Researcher: The target is Immunity protein 35 from Streptomyces, or possibly one domain of it: MPPDTPTPPTTPEQALAIVRSRYAQPRLPDGTPAPLHVHEFDIGYLVYATLPPIADASGRPRPAAPGGSKVIVAKDTGETVAVPNYPVETAIALYRRQARQ

The starting design is a minibinder of 86 residues: DRFIDIIEKFEKSSSSKFIKEFVADFFNFLYWIEKNKYSKKFLIEYKKEMFKELKKEAKKNGVSEKDIENAKNILDMFIDYFLKYQ

Predicted structure:
């Protein structure tokens, strides 16, 4: 069960803690936990894993399996939003459009 | 920014979650390809394999032909952009 509304984060570490409490950590193709990164921007923290491309049978790189996502934690409320795994700038742009509505 | 209107509309559409995730993951992958300075020839050849994989996996997940075609068109647009500005 996720906790009730947390204290709004003021550090990347606090945002990371919120995400870890609410979302399962993604796995690398070998099954080990993927490291999480935090990208701070003016109204939030974008938390995501770097999932390296996987190799197909011929050794060509291809995207990691679907199901990854990025999570944004709002600085003002601590609320979290899962966003599709677009590049950082695109994910933030989508978030801003939703926030303005 | 050039894609944000198209992406926003696509994400609001009735397309399946699987296909939306595939498109997002692939767009993120194109940035990885660009960062690692893969050639235009690689991207053109890879496009063929990616569309084959999209169709295969989408059909396994029950995605309609219409949703598959919409995803192909959006991915084609992303690839054309990267080919133009590579």
């Amino acid at each position: 069960m996720p906790p009730d509304t947390p204290t709004p984060p003021t550090t990347p570490e606090q945002a990371l803690a919120i995400v870890r409490s609410r979302y399962a950590q993604p796995r690398l193709p070998d099954g080990t936990p993927a490291p999480l990164h935090v990208h701070e921007f003016d109204i939030g923290y974008l938390v995501y894993a770097t999932l390296p491309p996987i190799a197909d049978a011929s050794g060509r790189p291809r995207p990691a399996a679907p199901g990854g996502s990025k999570v944004i934690v709002a600085k003002d409320t601590g609320e979290t939003v899962a966003v599709p795994n677009y590049p950082v700038e695109t994910a933030i742009a989508l978030y801003r459009r939703q926030a303005r509505q | 920014d050039r894609f944000i209107d198209i992406i926003e509309k696509f994400e609001k559409s009735s397309s399946s979650k699987f296909i939306k995730e595939f498109v997002a993951d692939f767009f993120n992958f194109l940035y990885w390809i660009e960062k690692n300075k893969y050639s235009k020839k690689f991207l053109i050849e890879y496009k063929k394999e990616m569309f084959k994989e999209l169709k295969k996996e989408a059909k396994k997940n029950g995605v309609s032909e219409k949703d598959i075609e919409n995803a192909k068109n959006i991915l084609d647009m992303f690839i054309d952009y990267f080919l133009k500005y590579q």

Where do they meet?

Modeller: The binder's first helix lies against the target's Tyr86 and a helix bearing Ala93, Leu94 and Arg97. Its second helix covers the target's loop from Pro84 to Pro87 and reaches Pro53 and Pro61, while its third faces the target's Arg60 and Arg62. All structures and outcomes here are computed predictions, unverified by measurement.

Researcher: Should E8R+F18G be considered a gain-of-binding mutant?

Modeller: No, it is predicted to lose binding. The binder's Glu8, in the first helix, forms a salt bridge with the target's Arg97, and arginine puts a like charge there instead. Binder position 18 makes no steady contact, but glycine could destabilize the second helix, so either replacement may be responsible.

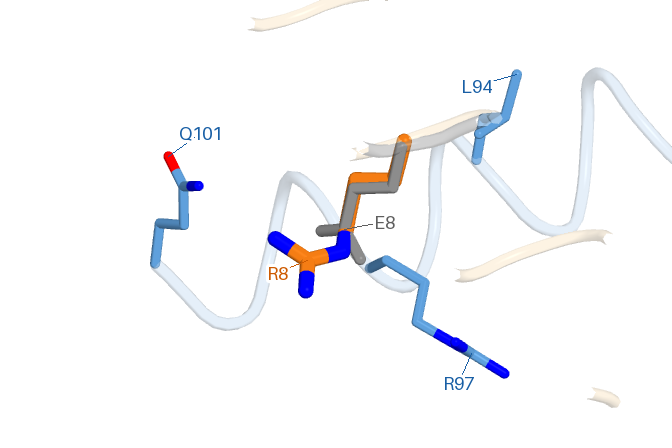
E8R near the target's Leu94, Arg97 and Gln101, with the old side chain gray, the new one orange and target residues blue. Only one of the repeated predictions is pictured each time, with dashes for its possible hydrogen bonds; the discussion ignores those that don't recur across predictions.

Researcher: I need a binder at least as good as the baseline, our best design so far. Does F27M+E53K clear that bar?

Modeller: No, it falls short in the prediction. Methionine at binder position 27 keeps the target's Tyr86 and Pro87 but loses Thr90. In the third helix, Lys53 turns a salt bridge with the target's Arg62 into a meeting of like charges. Their effects cannot be separated.

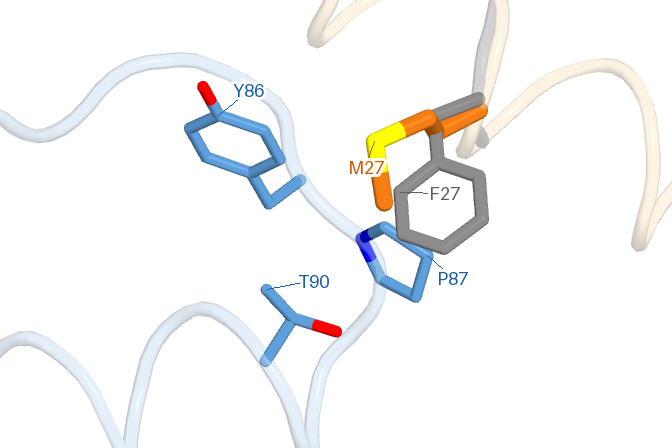
F27M beside the target's Tyr86, Pro87 and Thr90.

Researcher: Tell me whether F42Y affects binding.

Modeller: It doesn't appear to, as modelled. The binder's Phe42, in the third helix, rests on the target's Pro61. Tyrosine keeps that contact, reaches Arg60 and hydrogen-bonds to the Pro61 backbone, perhaps only repaying the cost of taking its hydroxyl out of water.

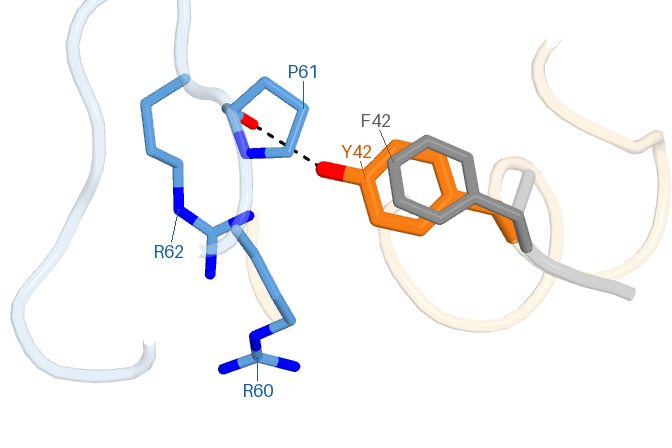
F42Y beside the target's Arg60, Pro61 and Arg62.

Researcher: What does L75M do to affinity?

Modeller: It leaves predicted affinity about the same. Position 75 is in the binder's fourth helix, and neither hydrophobic side chain steadily touches the target.

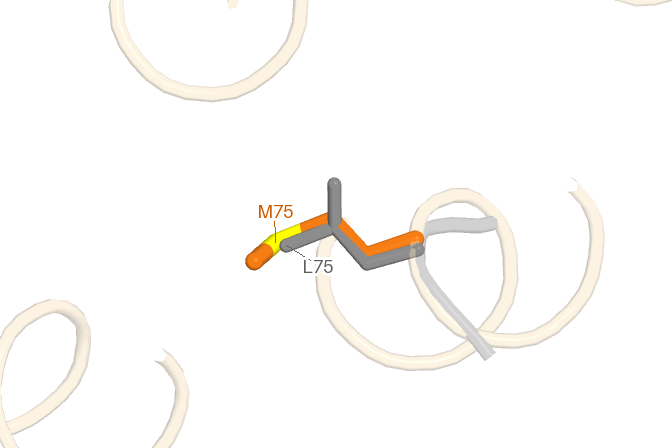
L75M, with no target residue close enough to draw.

Researcher: Is the I7L mutant a weaker or stronger partner?

Modeller: Weaker, the prediction suggests. Both side chains touch the target's Tyr86 and Leu94, while the binder's nearby Ile4 shifts from Leu94 to Thr90. That shift also occurs in neutral L75M, so the contacts don't explain the loss. Isoleucine's branching may simply fit better.

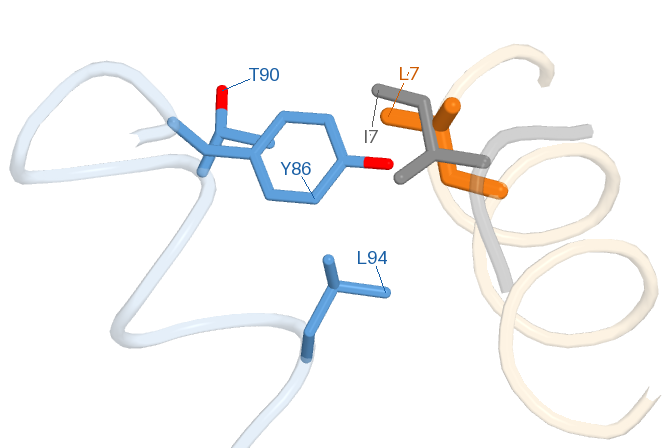
I7L beside the target's Tyr86, Thr90 and Leu94.

Researcher: Does E21Q+Y46W bring about stronger binding than the baseline?

Modeller: No, predicted binding roughly matches it. The binder's Gln21 gains a hydrogen bond to the backbone of the target's Gly68. Its Trp46 gives up tyrosine's packing against the target's Arg62 and hydrogen-bonds to the Pro61 backbone. Gains and losses may cancel, and the starting design remains the baseline.

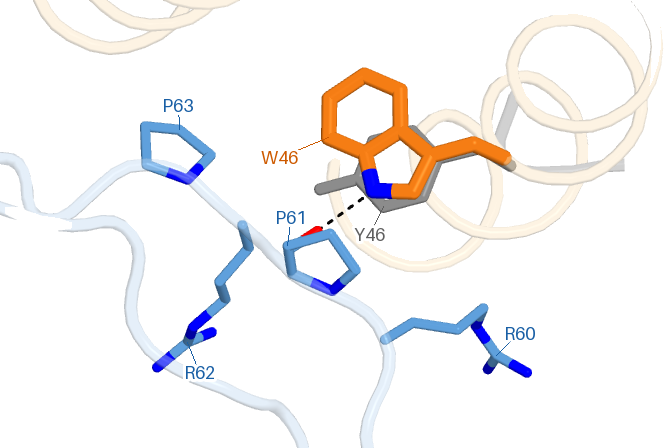
Y46W beside the target's Arg60, Pro61, Arg62 and Pro63.

Researcher: Does Y31V count as a gain of binding?

Modeller: No, it is predicted to be neutral. Valine, like tyrosine, touches the target's Pro87 from the binder's second helix, suggesting that a small hydrophobic group suffices.

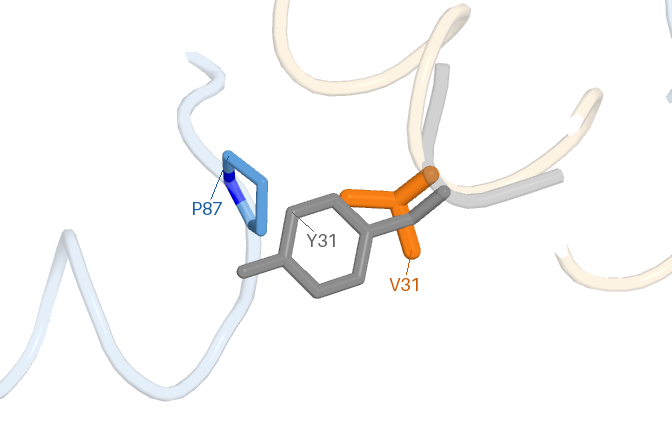
Y31V beside the target's Pro87.

Researcher: Is A24K at least as good as the baseline?

Modeller: No, it is predicted to fall far short. The binder's Ala24 nestles against the target's Pro84, Asn85 and Tyr86. With lysine, the complex has no reliable modelled arrangement. A long, charged side chain probably cannot fit where that methyl group sits.

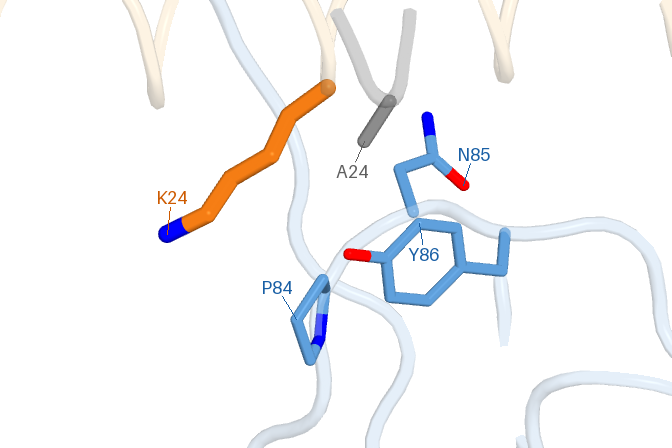
A24K beside the target's Pro84, Asn85 and Tyr86.

Researcher: Does E8K+F29A affect how the binder holds the target?

Modeller: Not noticeably, in the prediction. The binder's Lys8 loses the salt bridge but lies against the target's Leu94 and Arg97. Ala29 gives up phenylalanine's contacts with the target's Pro53, Pro61, Arg62 and Pro63. The binder's Ile33 and Tyr38 now meet the target's Ile54, which may compensate. Evidently a positive charge at position 8 is not always costly.

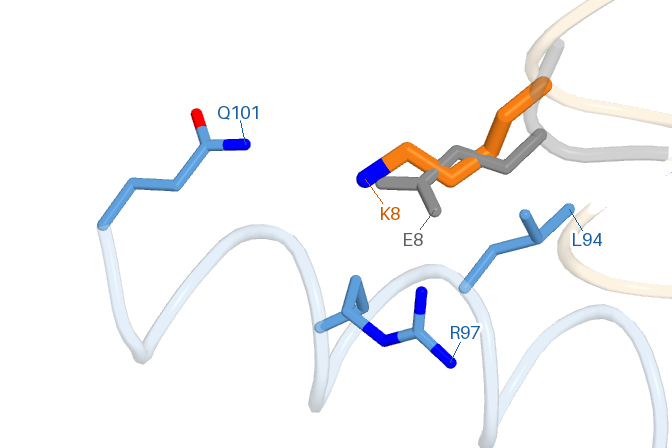
E8K beside the target's Leu94, Arg97 and Gln101.

Researcher: What happens to affinity with F26H?

Modeller: Predicted affinity rises. The binder's Phe26, in the second helix, has no steady target contact, whereas histidine settles against the target's Pro63. The neighboring binder residue Asp25 also gains a hydrogen bond to the backbone of the target's Gly67. The smaller, more polar ring may let this loop sit closer. This mutant becomes the baseline.

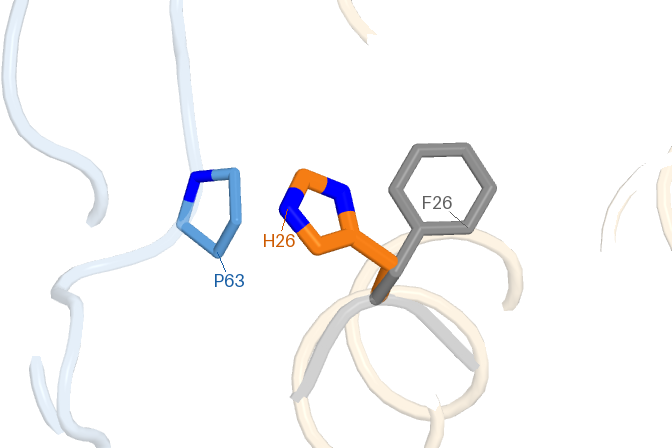
F26H beside the target's Pro63.

Researcher: Does K20L make a weaker or stronger partner?

Modeller: A stronger one, by prediction. The binder's Lys20 has no steady contact, and leucine only grazes the target's Pro84. Contact with the target's Thr90 passes from the binder's Ile7 to Ile4. These small changes hardly explain the gain, though removing a positive charge near an arginine-rich target might help. K20L joins F26H in the baseline.

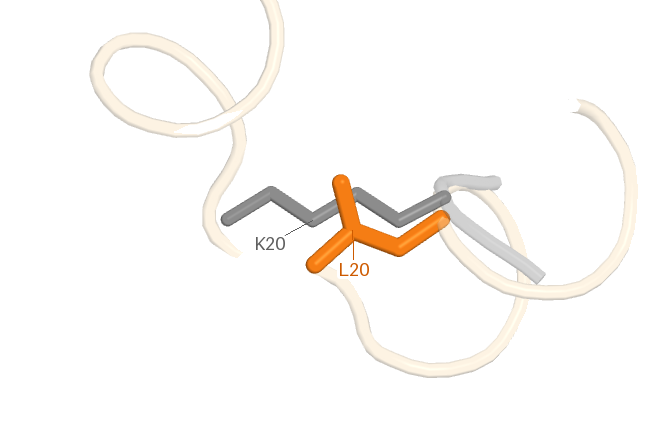
K20L, with no target residue near enough to be shown.

Researcher: Does N28G strengthen binding?

Modeller: No, predicted binding weakens sharply. The binder's Asn28 lies against the target's Tyr86 and Pro87, while glycine just brushes Pro87. The binder's Glu11 also loses its packing on that tyrosine. Glycine probably leaves a gap and loosens the second helix.

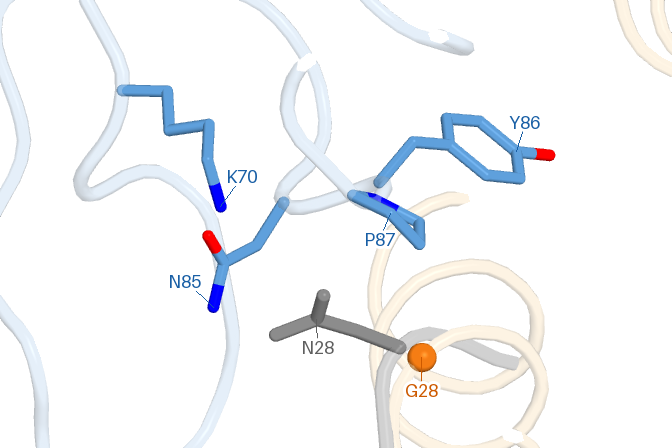
N28G beside the target's Lys70, Asn85, Tyr86 and Pro87.

Researcher: Is I4L a gain-of-binding mutant?

Modeller: No, modelled binding is about unchanged. Leucine in the binder's first helix keeps the target's Ala93, Leu94 and Arg97, losing Thr90 at no evident cost. The baseline keeps isoleucine.

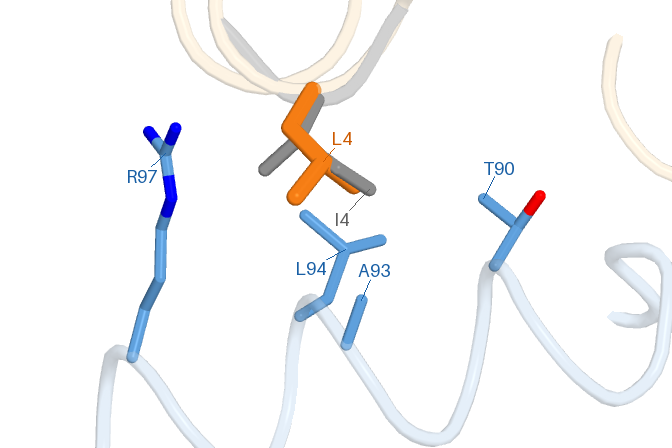
I4L beside the target's Thr90, Ala93, Leu94 and Arg97.

Researcher: Does Y31S+Y38V come up to the baseline?

Modeller: No, the prediction puts it far below. The binder's Ser31 still touches the target's Pro87, but Val38, in a loop, loses tyrosine's contact with the target's Pro61. The binder's Asp1 and Asp25 also lose hydrogen bonds to the target's Thr90 and Gly67, respectively. Valine was tolerated at 31, but serine is smaller and polar, so either replacement could matter.

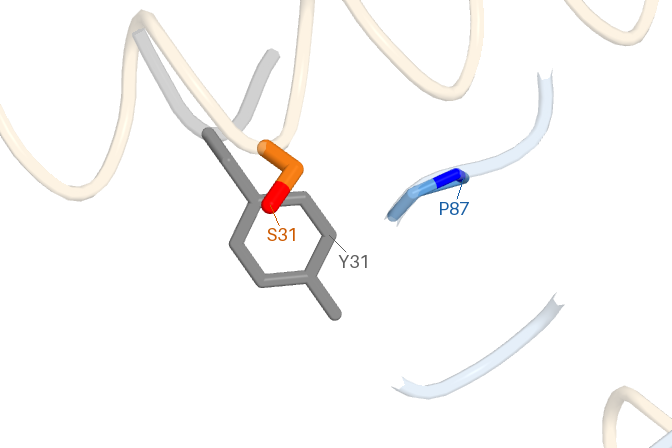
Y31S beside the target's Pro87.

Researcher: Tell me whether Y46W+E53R affects binding.

Modeller: It seems to: predicted binding improves. The binder's Trp46 leaves the target's Arg62, packs against Arg60 and hydrogen-bonds to the Pro61 backbone, as its ring NH allows. The binder's Glu53 has no steady contact in this baseline, and arginine there lies against the target's Arg62 despite their like charges, something flat guanidinium groups can do. The binder's Asp25 also gains the target's Pro63. Y46W was neutral alongside E21Q, so credit belongs to the pair, and both enter the baseline.

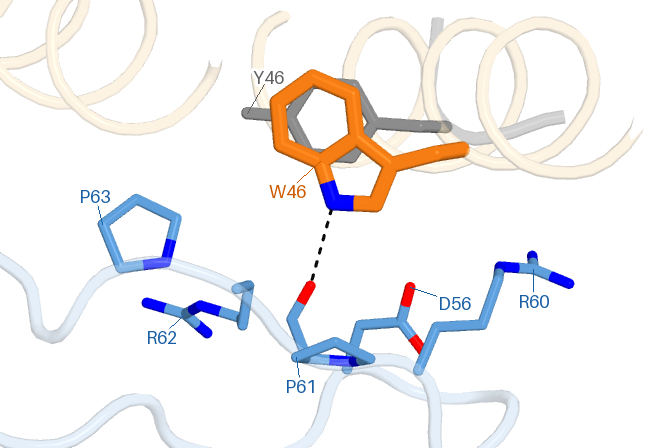
Y46W beside the target's Asp56, Arg60, Pro61, Arg62 and Pro63.

Researcher: What does W32F+W46Y do to affinity?

Modeller: It reduces predicted affinity. The binder's Phe32 keeps the target's Pro53 but no longer reaches Pro61. Tyrosine at binder position 46 loses the backbone hydrogen bond and the target's Arg60, only skimming Pro61 and Pro63. Together the smaller rings seem to cover this stretch less well.

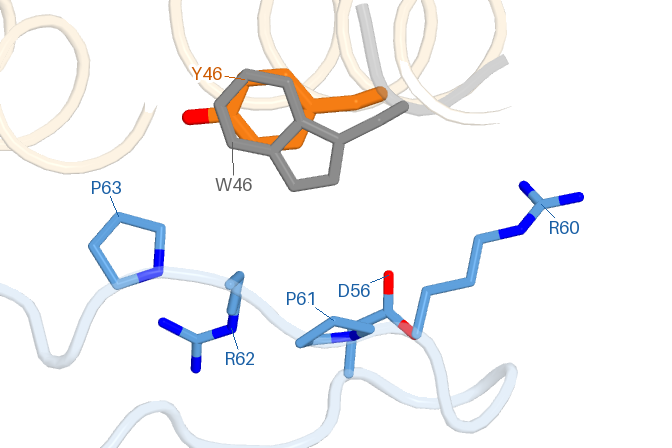
W46Y beside the target's Asp56, Arg60, Pro61, Arg62 and Pro63.

Researcher: On the present baseline, is the I4L mutant a weaker or stronger partner?

Modeller: Much weaker, as predicted here. Leucine again loses the target's Thr90, but now the second helix's contacts change too. The binder's Phe29 leaves the target's Pro61 and Pro63, its Asp25 leaves Pro63, and its His26 and Phe29 meet the target's Ala64. The local change alone doesn't explain the drop; a replacement's effect seems to depend on the surrounding sequence.

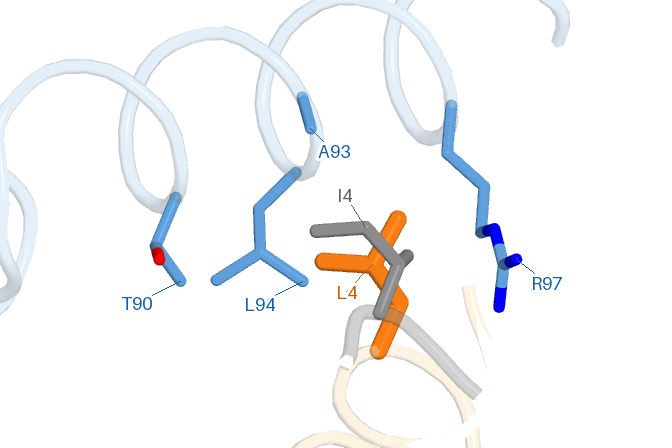
I4L with the target's Thr90, Ala93, Leu94 and Arg97.

Researcher: Does D5Q+E11I bring about stronger binding?

Modeller: No, it is expected to match the baseline. The binder's Gln5 trades a salt bridge with the target's Arg97 for a glancing contact. Its Ile11 loses a hydrogen bond to the target's Tyr86 but still packs against it. Those polar bonds may be worth little, or hydrophobic packing may offset their loss.

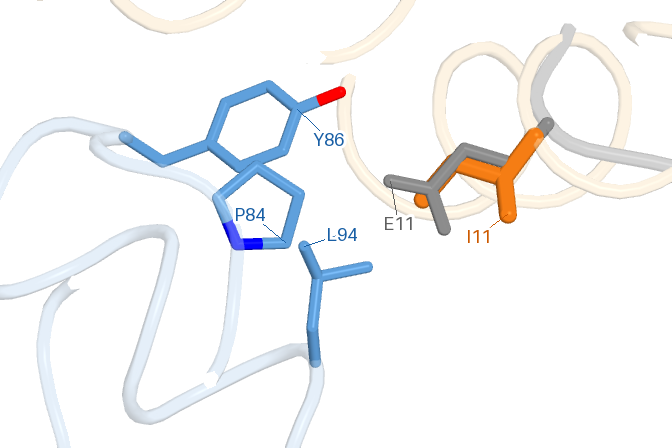
E11I beside the target's Pro84, Tyr86 and Leu94.

Researcher: Which design is best overall?

Modeller: The one carrying K20L+F26H+Y46W+E53R, which has a confidently modelled interface and is predicted to bind far better than the start: DRFIDIIEKFEKSSSSKFILEFVADHFNFLYWIEKNKYSKKFLIEWKKEMFKRLKKEAKKNGVSEKDIENAKNILDMFIDYFLKYQ

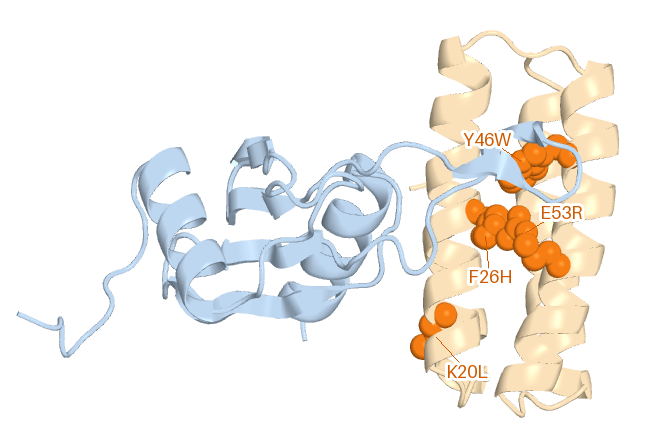
The whole final complex, with the target pale blue, the binder pale orange and side chains that differ from the start as orange spheres.

Researcher: What does this target want from a binder?

Modeller: The predictions favor a close fit against the target's loop from Pro84 to Pro87, with a small binder residue at 24, asparagine over glycine at 28, and tyrosine or valine at 31. Against the target's helix, they favor isoleucine at binder positions 4 and 7. Around the target's Arg60 to Pro63, they favor histidine at binder position 26 and tryptophan at 46 paired with arginine at 53. The binder's Phe27, Trp32 and Tyr38 are worth keeping, though each was changed only alongside another residue, and leucine is preferred to lysine at 20.

Individual salt bridges to the target's Arg97 look negotiable, and an added hydrogen bond need not improve predicted binding. Avoid lysine at binder position 24, glycine at 28 and shrinking several interface rings together, and do not assume that isoleucine and leucine are interchangeable.